# Fitting a minibinder to a VapC family toxin

How can a small helical protein grip a surface that mixes grease with charge? This site, on a type II toxin-antitoxin VapC family toxin from an unclassified Endozoicomonas, sets hydrophobic side chains among many acidic ones. A binder must cover the former while compensating any polar group it strips of water.

Target: MSVVYLDSCVVVDVLDTKAPHYEWAVSALEQYEELSISPIAFSEICAPLRTVEEALSLLKDLNLTLRAPCHRTLFLASKKHLEYRRRSGKKSGVLSDFFIGAQAAVEKGRLITRNKGRFSTYFPMLDILCP

Starting binder, 94 residues: GEEEIERAKQRLKNWINRILGLARHLLESVIEANKKGYSEEPAKIIAALLEIIAELKALLKAVDDGADLEEVRAEVREVAENLEQAKRDFLKSQ

A model of the two together, with the target as the first chain:
Amino acid sequence: MSVVYLDSCVVVDVLDTKAPHYEWAVSALEQYEELSISPIAFSEICAPLRTVEEALSLLKDLNLTLRAPCHRTLFLASKKHLEYRRRSGKKSGVLSDFFIGAQAAVEKGRLITRNKGRFSTYFPMLDILCP
Amino acid sequence: GEEEIERAKQRLKNWINRILGLARHLLESVIEANKKGYSEEPAKIIAALLEIIAELKALLKAVDDGADLEEVRAEVREVAENLEQAKRDFLKSQ
Repeated sequence: MSVVYLDSCVVVDVLDTKAPHYEWAVSALEQYEELSISPIAFSEICAPLRTVEEALSLLKDLNLTLRAPCHRTLFLASKKHLEYRRRSGKKSGVLSDFFIGAQAAVEKGRLITRNKGRFSTYFPMLDILCP
Repeated sequence: GEEEIERAKQRLKNWINRILGLARHLLESVIEANKKGYSEEPAKIIAALLEIIAELKALLKAVDDGADLEEVRAEVREVAENLEQAKRDFLKSQ
């Protein structure tokens, strides 16, 4: 059974009924009883939260499993980020995307995100669910 | 078919259960804040959250009882909007 990872933007969308992609995000999450989130995506949804306890409750409430990356994930993320820097020069953003993409890719899972383009260039075989 | 309808029911129940979790968590937070520094405002927020929780439980039962899923989905969205308002009210009360 393949694992399904939720990108942080989709979590933000389902928590805001006025978000343009709210209905899509709800529909995407509805398909799965079990969803996973990477530590980096979890860190991103924590930004507006006040305590660790609030953050852990959010995971429980949405039934999201926080999964530690294995050494292969960390290695792959580093190598893909280096490849990006070599091709783009001094573009420095989106290191987080390489960790998020690598974890889903190494685990041969699906990534639910609004931003397919952020992942498809460096993880072309990654199964991405997007609007 | 019957299999497609059962999947639709389960998907909607998955979402309702997530909102129910969010509502219960917010209720716990409001109760804890009330213990530490109270006013009559927490009572109104608590009442609204208890009603939201009751509505979500009734919607879960309605799905199991064969209610029109599109009507249930519309009601769930209204409840989600009410939960967002309760959260805003709580944040303002602090």

All structures and binding effects here are model predictions, and none is an experimental finding.

Binder helix 1 initially lies against target V14, L15, V26, E30 and D61, while helix 3 reaches target T17, Y22, E23 and E30. Each design applies swaps to the current lead, beginning with the starting binder.

## Design 1

What happens with L22Q/R73Y?

Result: It ranks far worse, with no reliable binding geometry. Originally, binder L22 touches target L15 and D61, and binder R73 forms a salt bridge with target E30. Losing hydrophobic contact, charge pairing or both could be responsible.

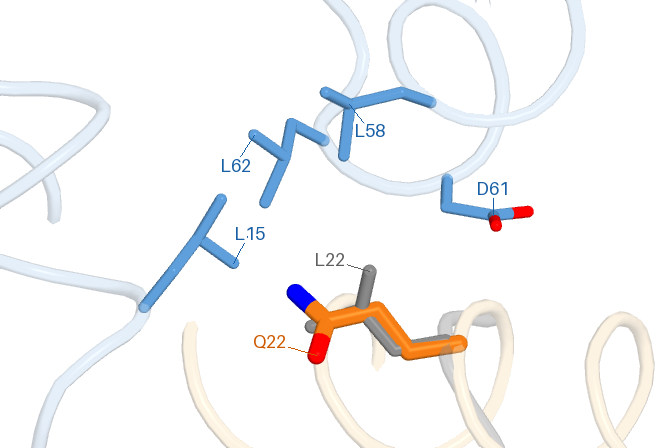
L22Q overlaid on the earlier pose near target L15 and D61, with the old side chain gray, the new orange and target residues blue. Each close-up shows one of several predicted models, with close polar atoms joined by dashes; the description keeps to bonds found in a majority of the models.

## Design 2

How does R77I/E81Q fare?

Result: The predicted effect is neutral, and the lead stays. Isoleucine still touches target Y22 but gives up arginine's salt bridge to target E23 and hydrogen bond to the T17 backbone. Glutamine keeps glutamate's contact with target T17. Neither binder charge seems essential here.

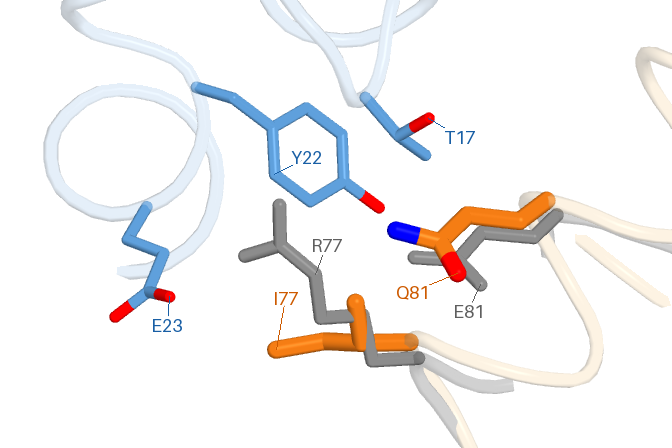
R77I/E81Q beside target T17, Y22 and E23.

## Design 3

What does R11N/H25R do in helix 1?

Result: It ranks about level and is set aside. Binder position 11 keeps contact with target E30 but loses Q31. Binder R25 adds a salt bridge to target D61 while approaching positively charged K60, so attraction and repulsion may cancel.

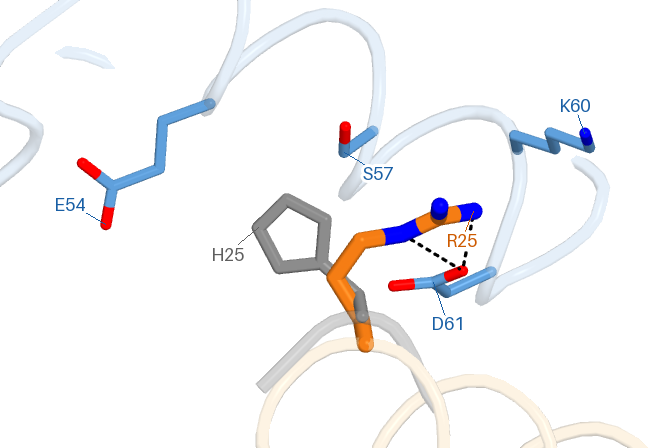
H25R near target S57, K60 and D61.

## Design 4

How does G21S/R77K compare?

Result: It outperforms in silico and becomes the current lead. Binder G21 only grazes target D61, whereas serine hydrogen-bonds to it. Lysine retains arginine's contacts with target Y22 and E23 but loses the T17 backbone bond. Serine's added bond is a plausible benefit, though neither swap is tested alone.

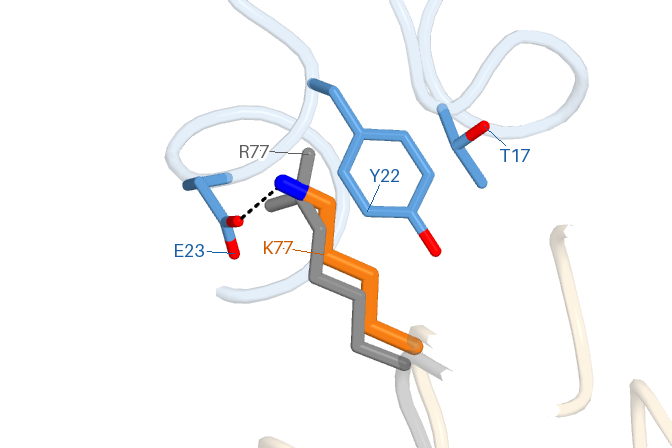
R77K beside target T17, Y22 and E23.

## Design 5

What follows from R11I/L22I?

Result: The modelled interface deteriorates sharply, leaving no dependable pose. In the lead, binder R11 touches target E30 and Q31, and binder L22 touches target D61. Isoleucine branches close to the backbone and may fit poorly at either position.

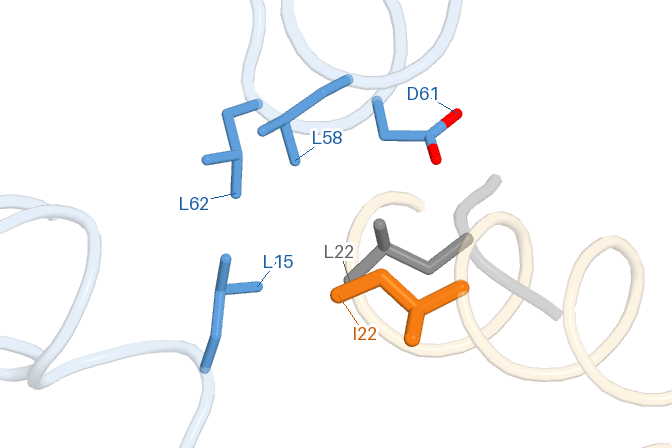
L22I near target L15, L58, D61 and L62.

## Design 6

Where does R18Y/L22K rank?

Result: It ranks far worse and cannot be placed with confidence. In the lead, binder R18 hydrogen-bonds to the backbone of target L29, Y32 and L62, an arrangement tyrosine is unlikely to reproduce. Binder K22 could also bring charge too close to target leucines.

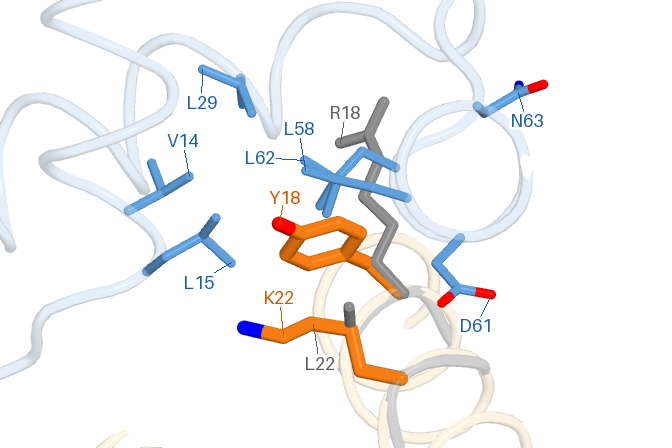
R18Y/L22K overlaid on the earlier pose near target L15, L29, D61 and L62.

## Design 7

What is the effect of R18K/S21T/E84S/K87R?

Result: The predicted effect is strongly negative, with no trustworthy pose. The swaps put at risk binder R18's backbone bonds, S21's bond to target D61, E84's bonds to target T17 and K87's salt bridge to target E54. Lysine preserves arginine's charge without its broad hydrogen-bonding head, but blame cannot be assigned to one swap.

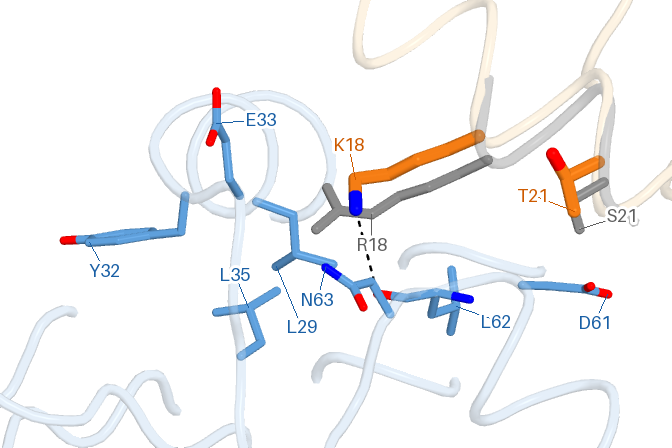
R18K/S21T near target L29, Y32, D61 and L62.

## Design 8

How does the binder respond to R11G/K77P?

Result: It underperforms badly in silico, and its placement is uncertain. The swaps remove the side chains meeting target E30 and Q31 (binder R11) and target Y22 and E23 (binder K77). Proline also lacks a backbone NH and may disrupt helix 3.

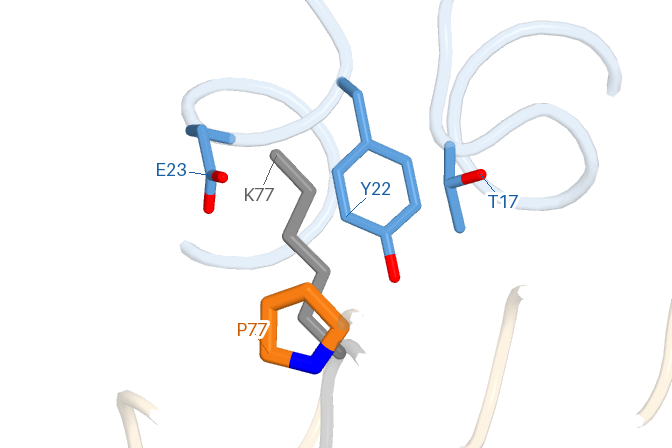
K77P overlaid on the earlier pose beside target T17, Y22 and E23.

## Design 9

What comes of L22M/E75K?

Result: The modelled interface improves, and this becomes the current lead. Binder M22 keeps leucine's contact with target D61 and also reaches target L15. A flexible, unbranched hydrophobe may suit this spot. Binder position 75 makes no lasting target contact either way, though an indirect contribution remains possible.

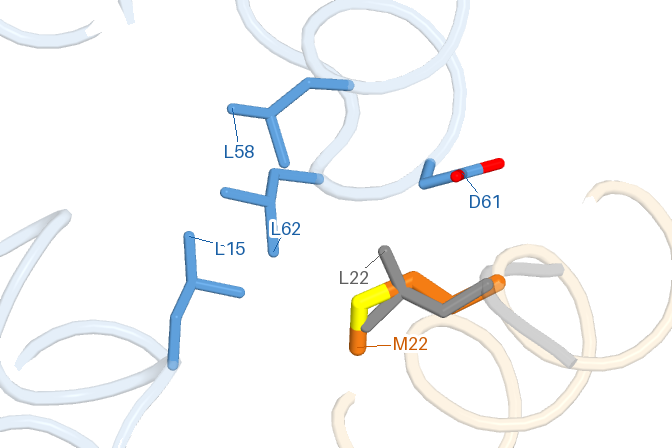
L22M near target L15, L58, D61 and L62.

## Design 10

How does L12V/H25S/V30T/F90Y perform?

Result: It ranks far better and takes the lead. Binder H25 rests against target S57, K60 and D61, bonding to D61; serine hydrogen-bonds to both K60 and D61. A hydroxyl can donate and accept, which may suit these opposite charges.

Binder position 12 still only brushes target E30, and positions 30 and 90 remain without persistent contacts. Binder N14 gains contact with target E30 and E33, while binder W15 leaves E30. The gain belongs to the swaps as a group.

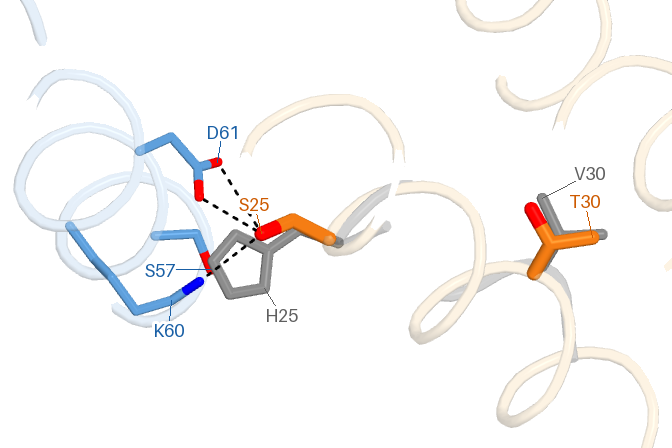
H25S/V30T, with target S57, K60 and D61.

## Design 11

What does R11G/I31E change?

Result: The predicted effect is positive, so both swaps carry forward. Glycine gives up most of arginine's contact with target E30 and Q31, and binder position 31 stays out of the interface. Binder R18 now lies against target L29, while binder N14 loses E30. These contacts do not clearly explain the gain, but tolerance of glycine here points toward proline as the problem in design 8.

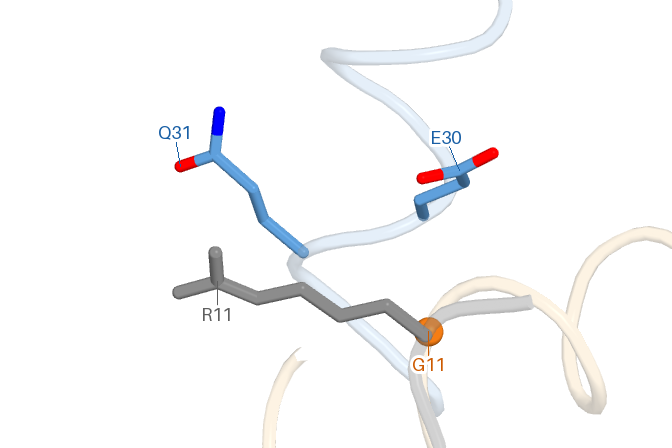
R11G beside target E30 and Q31.

## Design 12

What happens with V12Y/W15V/R18M/R73H?

Result: The modelled interface deteriorates severely, and the binder settles differently. Binder V15 touches target L29 instead of V14 and V26. Binder M18 meets target V11, V14 and L62 without arginine's backbone bonds. Binder H73 trades the salt bridge to target E30 for a hydrogen bond to E23, and binder Y12 bonds to E30. The new contacts apparently cannot replace the old.

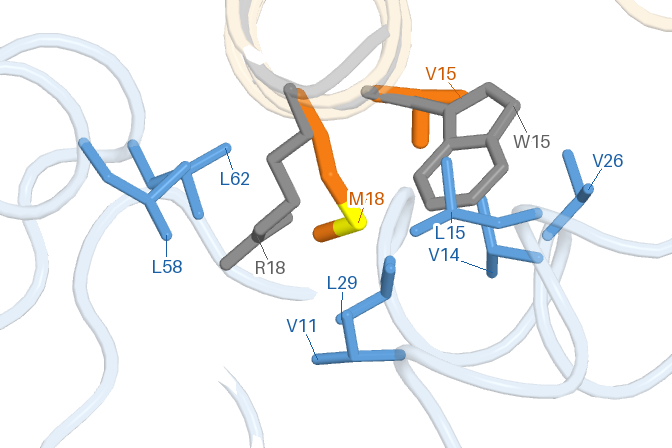
R18M/W15V, with the old binder overlaid on the new pose, near target V14, V26, L29 and L62.

## Design 13

How does S25D/L91R compare?

Result: The ranking is essentially unchanged, and the lead stays. Binder D25 replaces serine's hydrogen bonds with a salt bridge to target K60, but sits near acidic D61. Binder R91 keeps leucine's contact with target R50, now between like charges, and pairs with target E54. Each attraction may be offset by a repulsion.

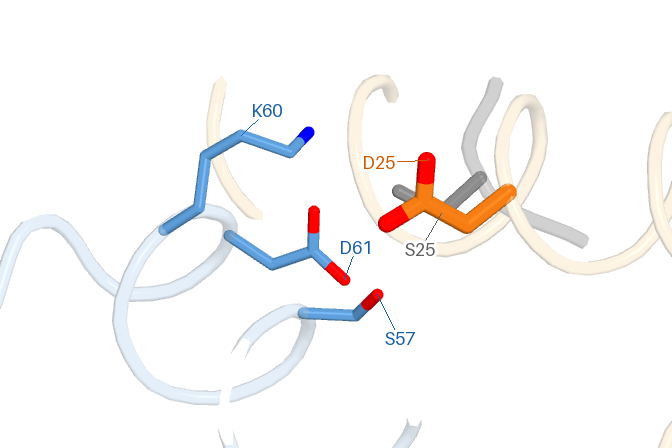
S25D near target S57, K60 and D61.

## Design 14

Where does R18M/K77Y land?

Result: It ranks far worse. Binder M18 touches target V14 and L62 but loses the backbone bonds to L29, Y32, E33 and L62. Binder Y77 exchanges the salt bridge to target E23 for a bond to the T17 backbone. Since design 2 tolerates losing that bridge, R18M is the likelier cause.

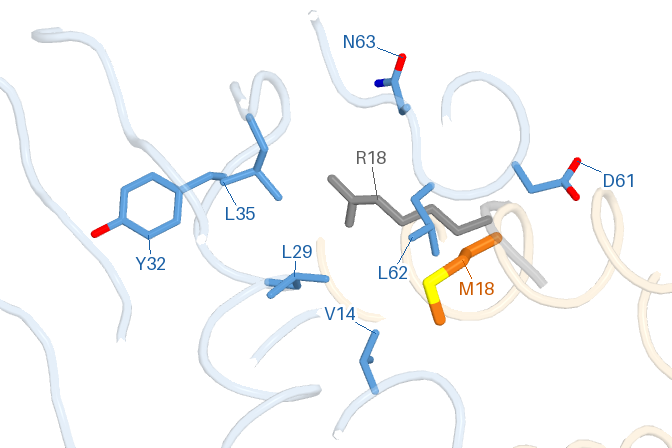
R18M near target V14, L29, Y32 and L62.

## Design 15

What follows from W15F/E28K?

Result: It performs comparably in silico and is not retained. Like tryptophan, binder F15 covers target V14 and V26, suggesting that a smaller aromatic ring suffices. Binder position 28 has no sustained target contact before or after.

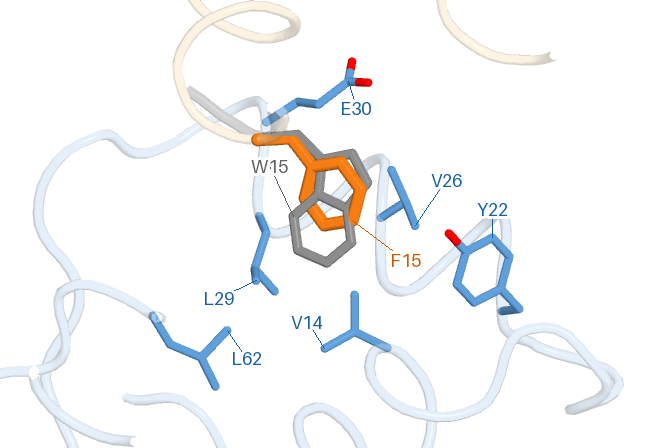
W15F near target V14, Y22 and V26.

## Design 16

How does R18L/S21R fare?

Result: The predicted effect is heavily negative. Binder L18 retains contact with target L62 but cannot supply arginine's hydrogen bonds. Binder R21 still bonds to target D61, now through the target's backbone. Every design replacing binder R18 ranks far worse, which strongly implicates it, although it is never changed alone.

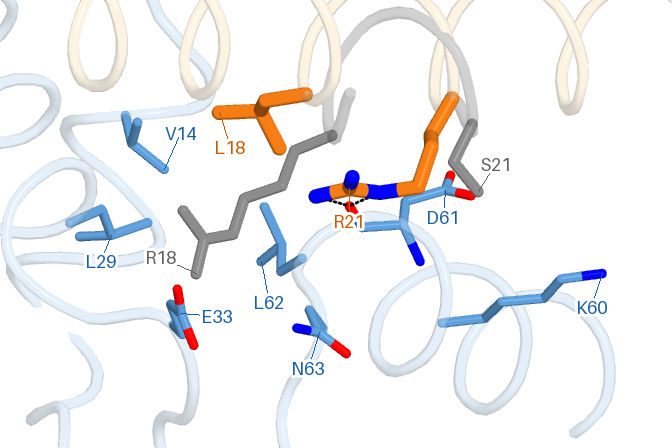
R18L/S21R near target L29, E33, D61 and L62.

## Design 17

What does A8E/K77R do?

Result: It ranks about the same, leaving the lead in place. Binder R77 keeps lysine's contact with target Y22 and salt bridge to E23, but loses T17. Binder position 8 stays outside the interface. The two bases look interchangeable, which favors G21S as the source of design 4's gain.

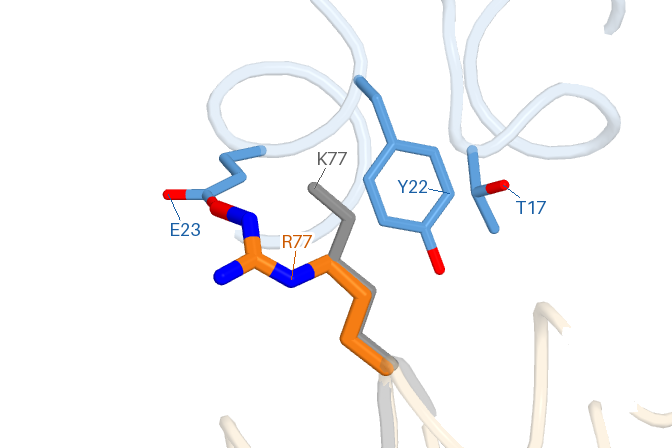
K77R beside target T17, Y22 and E23.

## What the target wants

The best overall is design 11, which ranks far better than the start and has a confidently predicted interface. It carries R11G/L12V/G21S/L22M/H25S/V30T/I31E/E75K/R77K/F90Y.

Final binder: GEEEIERAKQGVKNWINRILSMARSLLESTEEANKKGYSEEPAKIIAALLEIIAELKALLKAVDDGADLEEVRAKVKEVAENLEQAKRDYLKSQ

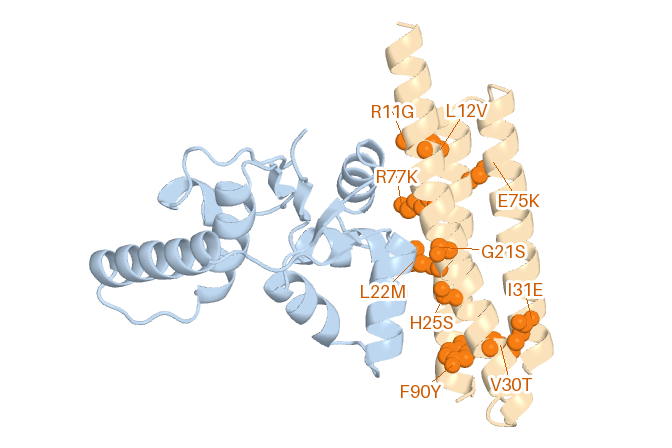
The final complex, with the target pale blue, the binder pale orange and side chains that differ from the start as orange spheres.

Above all, the predictions favor arginine at binder position 18, bonding to the backbone of target L29, Y32, E33 and L62. They also favor an aromatic ring at binder 15 over target V14 and V26, and methionine at binder 22 against target L15, D61 and L62. Serines suit binder 21 and 25, where their hydroxyls meet target D61 and, from 25, K60. Charged residues at 25 show no predicted advantage.

On helix 3, the favored arrangement keeps binder R73 paired with target E30 and binder E84 bonded to target T17, though neither is tested alone. Binder 77, beside target Y22 and E23, accepts lysine, arginine or isoleucine. On helix 1, position 11 needs no long side chain.

The predictions argue against replacing binder R18, even with lysine, or putting proline at 77. More tentatively, because other swaps accompany them, they disfavor glutamine, lysine or isoleucine at binder 22 and valine at binder 15.